The surface this antibody Fv covers is a patch of helices and adjoining loops on the competence protein ComFB from Actinomycetota, where nonpolar side chains lie among acidic and basic ones.

Target sequence: MELINYMESVVTSYVDEIIACDTGFCGCSRCRMDIIAIALNDVKPKYVVAPKGMAYARIGELQAQFRADTIVAVTRAMKMVKAHPRHES

Starting Fv: VH: QVQLVQSGSEVKKPGASVKVSCKASGYDFIIHSISWVRQAPGQGLEWMGWIFPLLDDTKYGNNLQGRVTVTTDTSTATAYMEVRSLTSDDTAVYYCAREVLEESGKVKLVWGQGTLVTVSS VL: DVVMTQSPLSLPVTLGQPASISCRSSQSLLQSDGNNSLNWFQQRPGQSPRRLIYKGSNRASGVPDRFSGSGSGTTFTLKISRVEAEDVGIYYCMQQLGGRGTFGQGTKVEIK

Predicted complex (target, then binder):
């Protein structure tokens, strides 16, 4: 059994899909983690207790359920990081 | 499966405008950028512009400044490219293209079928 | 403006032999994530372009492993380890640093 926040996986999956393509956005480790952190602070967490591995087996279904909230949070986070990136050149 | 279907060929007179549509089918239209590329007869590829709908961000080719506008309509999953003040030099096939992350983890670039725009007197 | 220069512009090849195309940029294409914003495209006669390589060296989905991209910064190479008849066409490099793209002039690959 493990305590997990489903939204960590949902948000991370959305961010990684976006930066995997060449959108002109910086996908470095710092920018990626900043976007994820800002977006996670903007969504309502979904904590569950589940058997190990069970919680992540349904990530695609949960992404569809929370799509609108996730898109709003990720959009805001990406605009913030784009304006003030913290990566070192 | 992502597909891009473009509007049909057009014949225009110099000085007119043309607006080419590119309808996407597939998931999450707003999180992937759409690029526009043209190719004049017997010539190489020319990058026209790009839109990232999620951030409402656009970029344009340097030699097209002021004449090209790219837009989207998210309710119909359609991208548009308009070229104003056409000259015979704008005669080309115009393509839209979109990056997609496949389940394999590899990125794929999907192209529209092309739209021939002919500018002649 | 970033200028992209390809060489050669015409490349006659022999089936089963290796082939190589070079691309040089007027500016470094290396991004802060360690990737280069450099793509390679193939356009077969009468067809839409097809991307072969993205981010300098990543092979796109469905592209045979005989194609490889290498290089960093300002100089890049597309290699075909064993040329096949279907590899005839025009090959382009393209940079997209900062989102704005620029194509090279193209390299026409023909069977000798």

All structures and outcomes here are computed, so experiments could give different answers. Antibody residues are marked HC (heavy chain) or LC (light chain), and unmarked residues belong to the target. Numbering runs sequentially along each chain. Each candidate is built from and compared with the reference, the best design so far.

Q: What follows from HC E99L and HC V107L, both in CDR-H3?

A: The pair is predicted to be neutral, so the starting design remains the reference. HC L99 still touches C21 and D22, shedding both a like-charge pairing with D22 and a hydrogen bond to its backbone, effects that may cancel. HC L107 sits more snugly against A20.

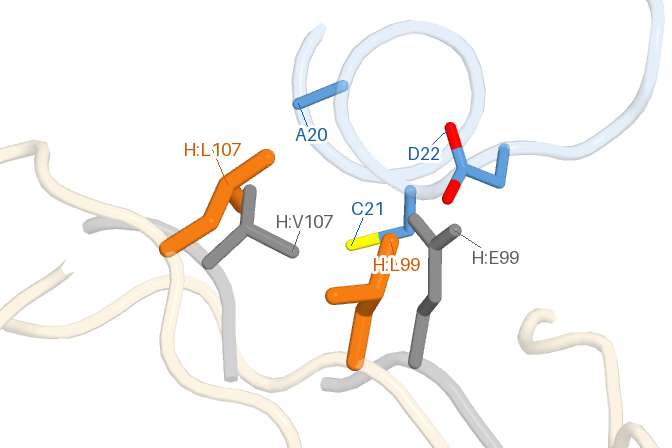
HC E99L and HC V107L near A20, C21 and D22, with old side chains gray, new ones orange and target residues blue. Throughout, dashed lines are the polar contacts of just the one model drawn; the discussion ignores those that don't recur across predictions.

Q: How do HC F52L and HC D57W in CDR-H2 fare?

A: Predicted affinity is far lower. In the reference, HC F52 rests against I18, T23 and M78, and HC D57 forms a salt bridge with K82. The candidate cannot be placed reliably, so blaming the lost ring or the lost charge is inference.

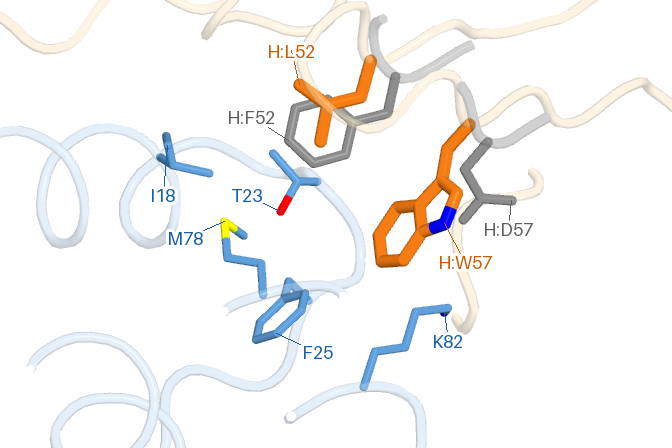
HC F52L and HC D57W with I18, T23, M78 and K82.

Q: What about HC I31T in CDR-H1 with HC L101I in CDR-H3?

A: This candidate ranks lower. HC I31 contacts Y14, E17 and I18 in the reference, while HC L101 meets E17 and A20. The new geometry is uncertain, but a smaller, more polar threonine or a differently branched isoleucine could loosen that fit.

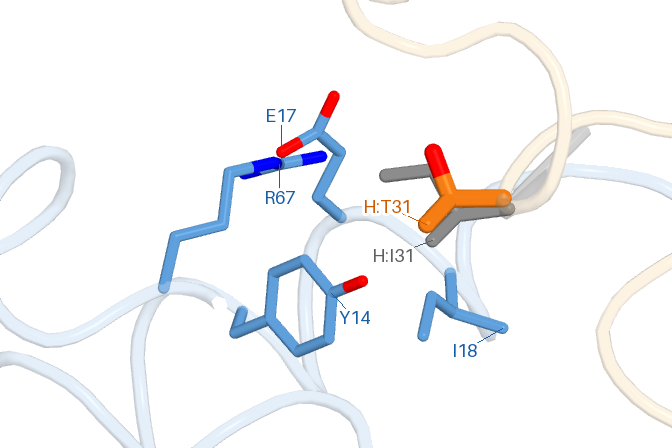
HC I31T beside Y14, E17 and I18.

Q: Suppose CDR-H1 takes HC I30T and HC H32F. What happens?

A: The combination is predicted to be severely damaging, and no dependable structure emerges. Threonine offers I71 less nonpolar surface than HC I30 does, and phenylalanine cannot reproduce the hydrogen bond from HC H32 to E17. Either could be responsible.

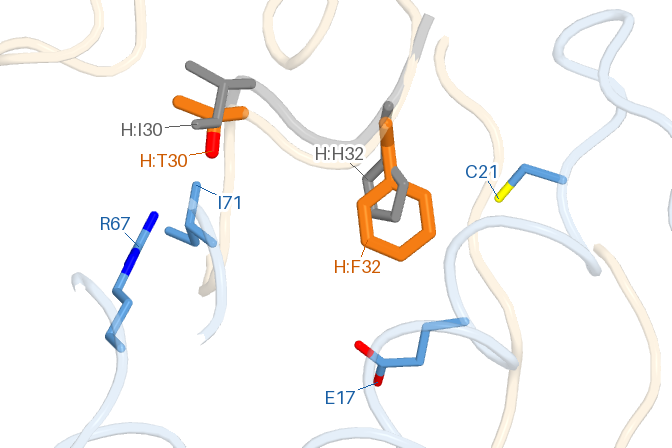
HC I30T and HC H32F with E17, C21 and I71.

Q: What is the effect of HC D28N in CDR-H1 plus LC S32D in CDR-L1?

A: It is computed to be unfavorable. The salt bridge from HC D28 to R67 gives way to glancing contact with Y14 and R67, and HC L55 leaves M78. LC D32 gains a hydrogen bond to H87, apparently too little compensation.

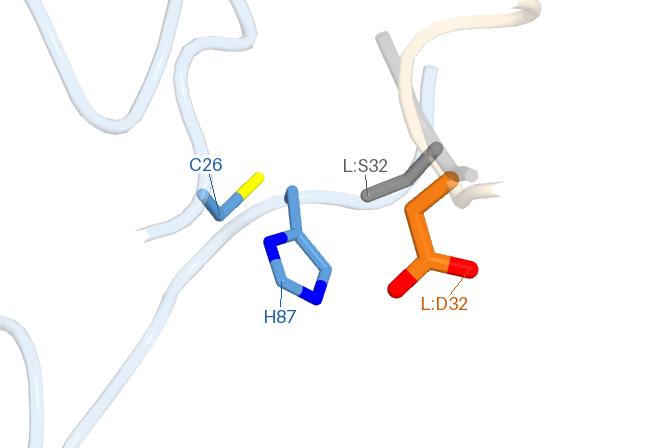
LC S32D near C26 and H87.

Q: How do HC I31L and HC D57E compare with the reference?

A: Predicted affinity is higher, and this becomes the reference. HC L31 keeps Y14 and I18 while trading E17 for I71, so leucine's shape may better span these helical residues. The longer HC E57 preserves the K82 salt bridge. Elsewhere, T23 loses HC W50 and HC F52 but gains a hydrogen bond with LC Q96, and HC E99 loses its bond to the D22 backbone. Neither change can be credited alone.

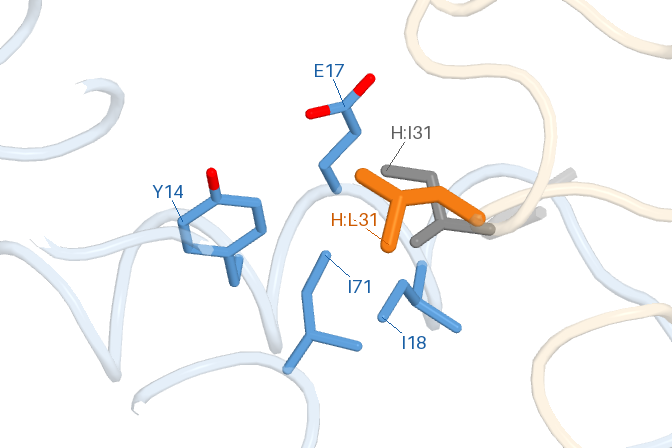
HC I31L among Y14, E17, I18 and I71.

Q: What do LC S32R and LC S37D in CDR-L1 do?

A: They are predicted to be tolerated, without displacing the reference. LC R32 touches H87 but lacks the hydrogen bond that serine makes in this reference. LC position 37 has no lasting target contact either way.

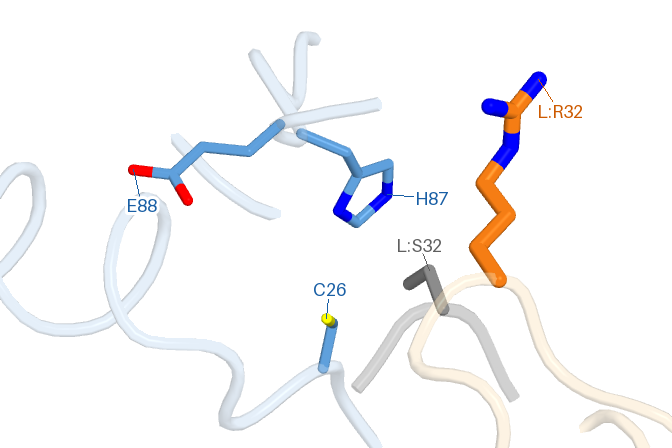
LC S32R near C26, H87 and E88.

Q: What if HC E99D accompanies LC S32D?

A: Predicted affinity is about the same, and neither is kept. The shorter HC D99 still reaches C21. LC D32 stays against H87 without serine's hydrogen bond, suggesting that this bond matters little.

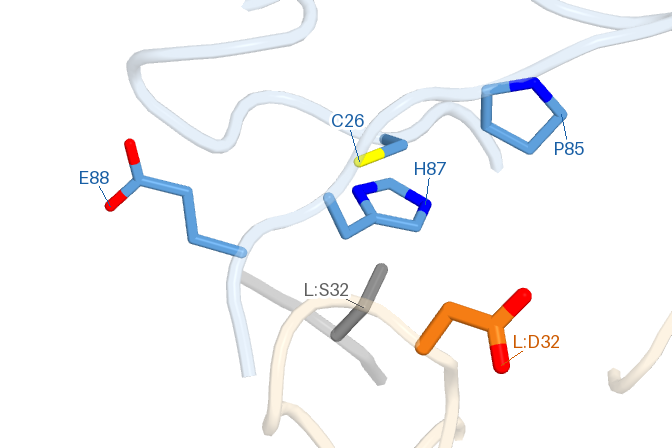
LC S32D with C26, P85, H87 and E88.

Q: Where does a candidate with HC L54W in CDR-H2 and HC V100R in CDR-H3 rank?

A: It ranks far lower. In the reference, HC L54 lies against I18 and HC V100 grazes C21. Tryptophan may be too bulky, or arginine's charge hard to accommodate, but the modelled arrangement is too uncertain to tell.

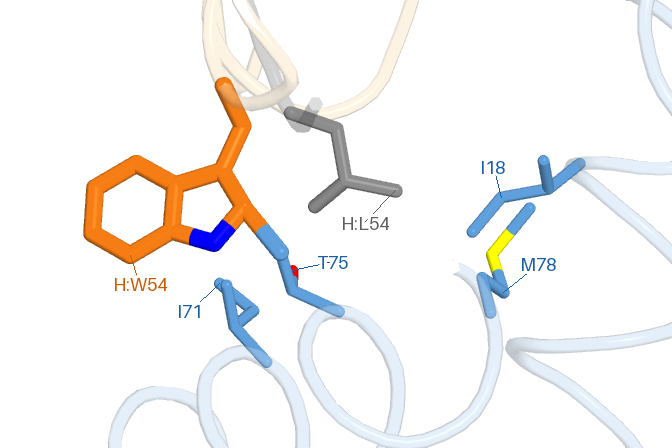
HC L54W beside I18, I71, T75 and M78.

Q: What comes of HC H32T with HC F52V?

A: The pair is predicted to be strongly deleterious. HC T32 keeps C21 but loses histidine's packing and hydrogen bond with E17. HC V52 only brushes T23, whereas phenylalanine leans on D22. Neighboring contacts with I71 and K79 also vanish, so the smaller side chains probably fill the site poorly.

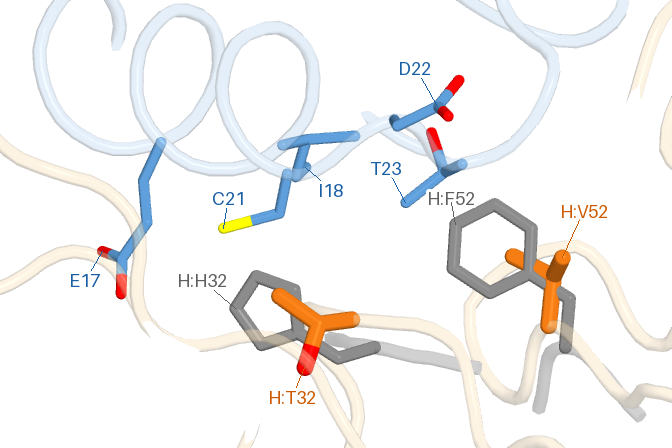
HC H32T and HC F52V with E17, C21, D22 and T23.

Q: How does HC E99A fare alongside LC Q96R in CDR-L3?

A: The result is predicted to be neutral, and the reference stands. Alanine retains the C21 contact and adds D22, suggesting that the acid is dispensable. LC R96 exchanges glutamine's hydrogen bond to T23 for a faint touch on D22.

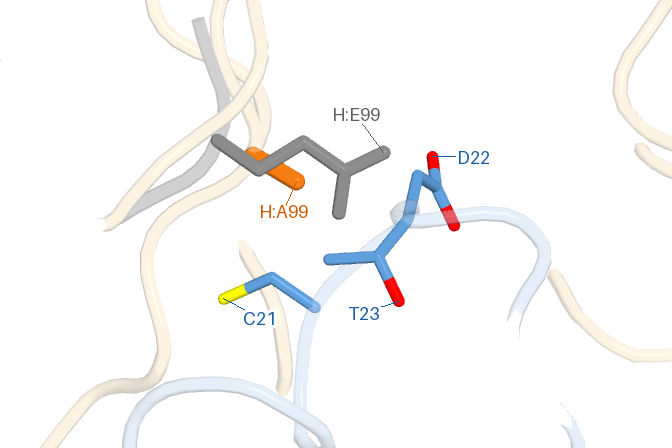
HC E99A near C21, D22 and T23.

Q: What happens with HC L101K in CDR-H3 and LC G101S in CDR-L3?

A: Together they are predicted to be advantageous, and both join the reference. HC K101 contacts A20 as leucine did, while LC position 101 makes no persistent contact before or after. HC L31 picks up E17, and LC S32 lets go of H87. Lysine might suit the acidic neighborhood of E17 and D22, but no new salt bridge appears, and the contacts leave the gain unexplained.

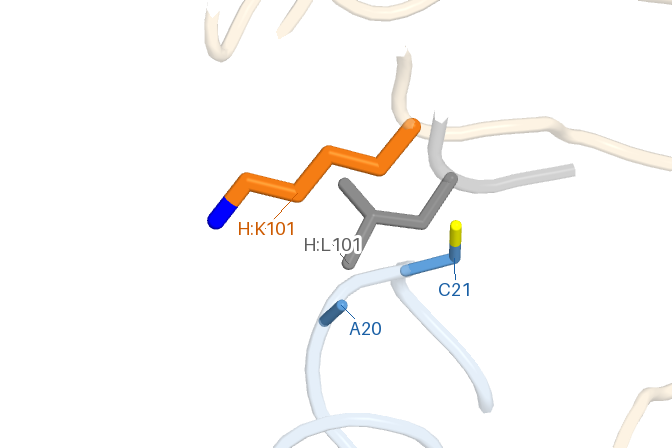
HC L101K beside A20 and C21.

Q: What results from HC L31V in CDR-H1 plus HC L55F in CDR-H2?

A: This is computed to be highly unfavorable. Valine retains I18 but loses Y14, E17 and I71. HC F55 keeps M78 and K79, gives up T75 and reaches F25 and K82. The antibody shifts, separating HC I30 from I71 and HC H32 from E17, losses that seem to outweigh the new contacts.

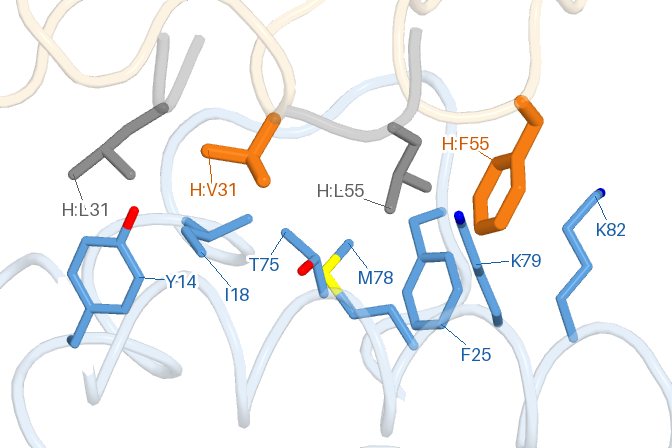
HC L31V and HC L55F with Y14, I18, F25, M78 and K79.

Q: How does the reference respond to HC I30M and LC Q96N?

A: Predicted affinity hardly moves, and both are set aside. Methionine only skims R67 and I71, where isoleucine sits against I71. LC N96 turns a marginal D22 contact into a hydrogen bond.

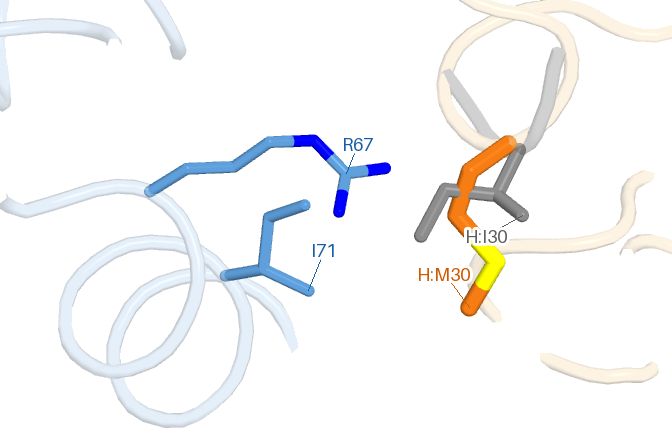
HC I30M near R67 and I71.

Q: And if LC Q96N is paired with the reversion HC E57D?

A: The candidate ranks about level, leaving the reference in place. The D22 hydrogen bond appears again, although HC L31 loses I71. Either acid at HC position 57 bridges to K82, so length seems unimportant there.

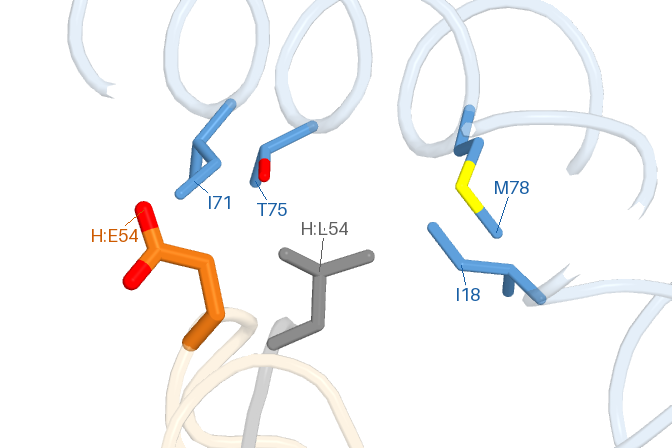
HC L54E beside I18, I71, T75 and M78.

Q: What about HC L54E with LC S37A?

A: Predicted affinity is much lower, with no trustworthy placement. LC S37 has no stable contact to lose, so suspicion falls on replacing the leucine beside nonpolar I18 with a charge, though that change is not isolated.

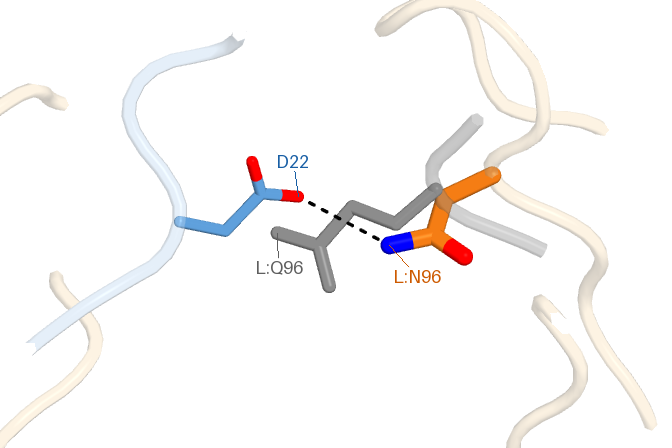
LC Q96N next to D22.

Q: What do HC H32P and HC L54F do together?

A: They are predicted to be very damaging, and the bound geometry is unresolved. Proline cannot make histidine's hydrogen bond to E17 and may distort CDR-H1, while phenylalanine may crowd the space leucine occupies beside I18.

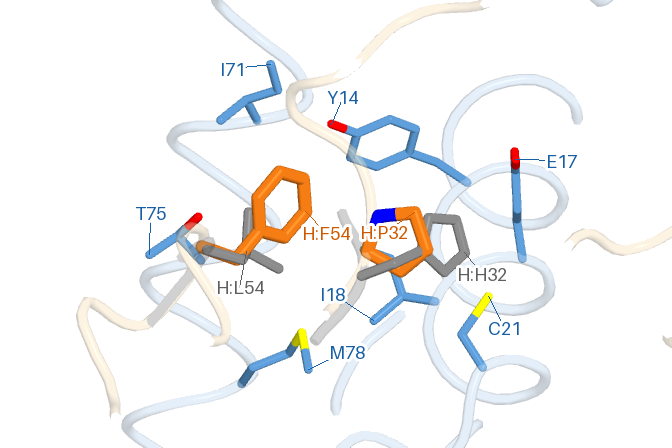
HC H32P and HC L54F with E17, I18, I71 and T75.

The best design carries HC I31L, HC D57E, HC L101K and LC G101S. It ranks far higher than the start, and its interface is predicted with moderate confidence.

Final sequence: VH: QVQLVQSGSEVKKPGASVKVSCKASGYDFILHSISWVRQAPGQGLEWMGWIFPLLDETKYGNNLQGRVTVTTDTSTATAYMEVRSLTSDDTAVYYCAREVKEESGKVKLVWGQGTLVTVSS VL: DVVMTQSPLSLPVTLGQPASISCRSSQSLLQSDGNNSLNWFQQRPGQSPRRLIYKGSNRASGVPDRFSGSGSGTTFTLKISRVEAEDVGIYYCMQQLGGRSTFGQGTKVEIK

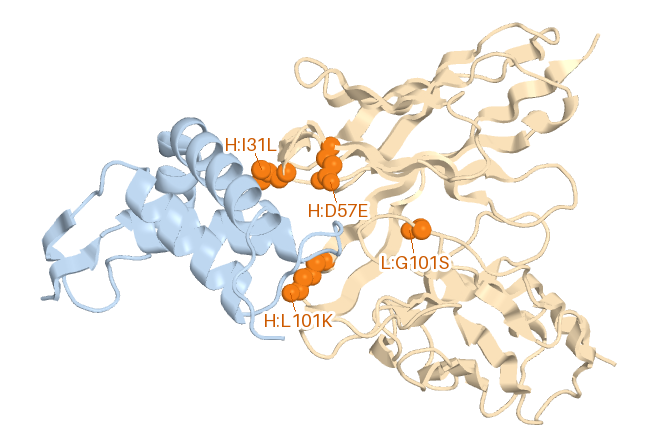
The final complex, with the target pale blue, the binder pale orange and side chains that differ from the start as orange spheres.

The predictions favor an interface carried by CDR-H1 and CDR-H2. Medium-sized nonpolar side chains suit the helices: HC I30 against I71, HC L31 across Y14, I18 and I71, HC L54 on I18, and HC L55 along T75, M78 and K79. They also favor keeping the HC F52 ring near T23 and M78, the HC H32 hydrogen bond to E17, and acids at HC positions 28 and 57 facing R67 and K82. HC K101 and LC S101 are favored as a pair, while HC position 99 and LC positions 32 and 96 accept varied chemistry. The changes to avoid, all judged from paired changes, are shrinking HC position 31 or 52, replacing HC H32, removing either salt bridge, and putting an aromatic ring or an acid at HC position 54.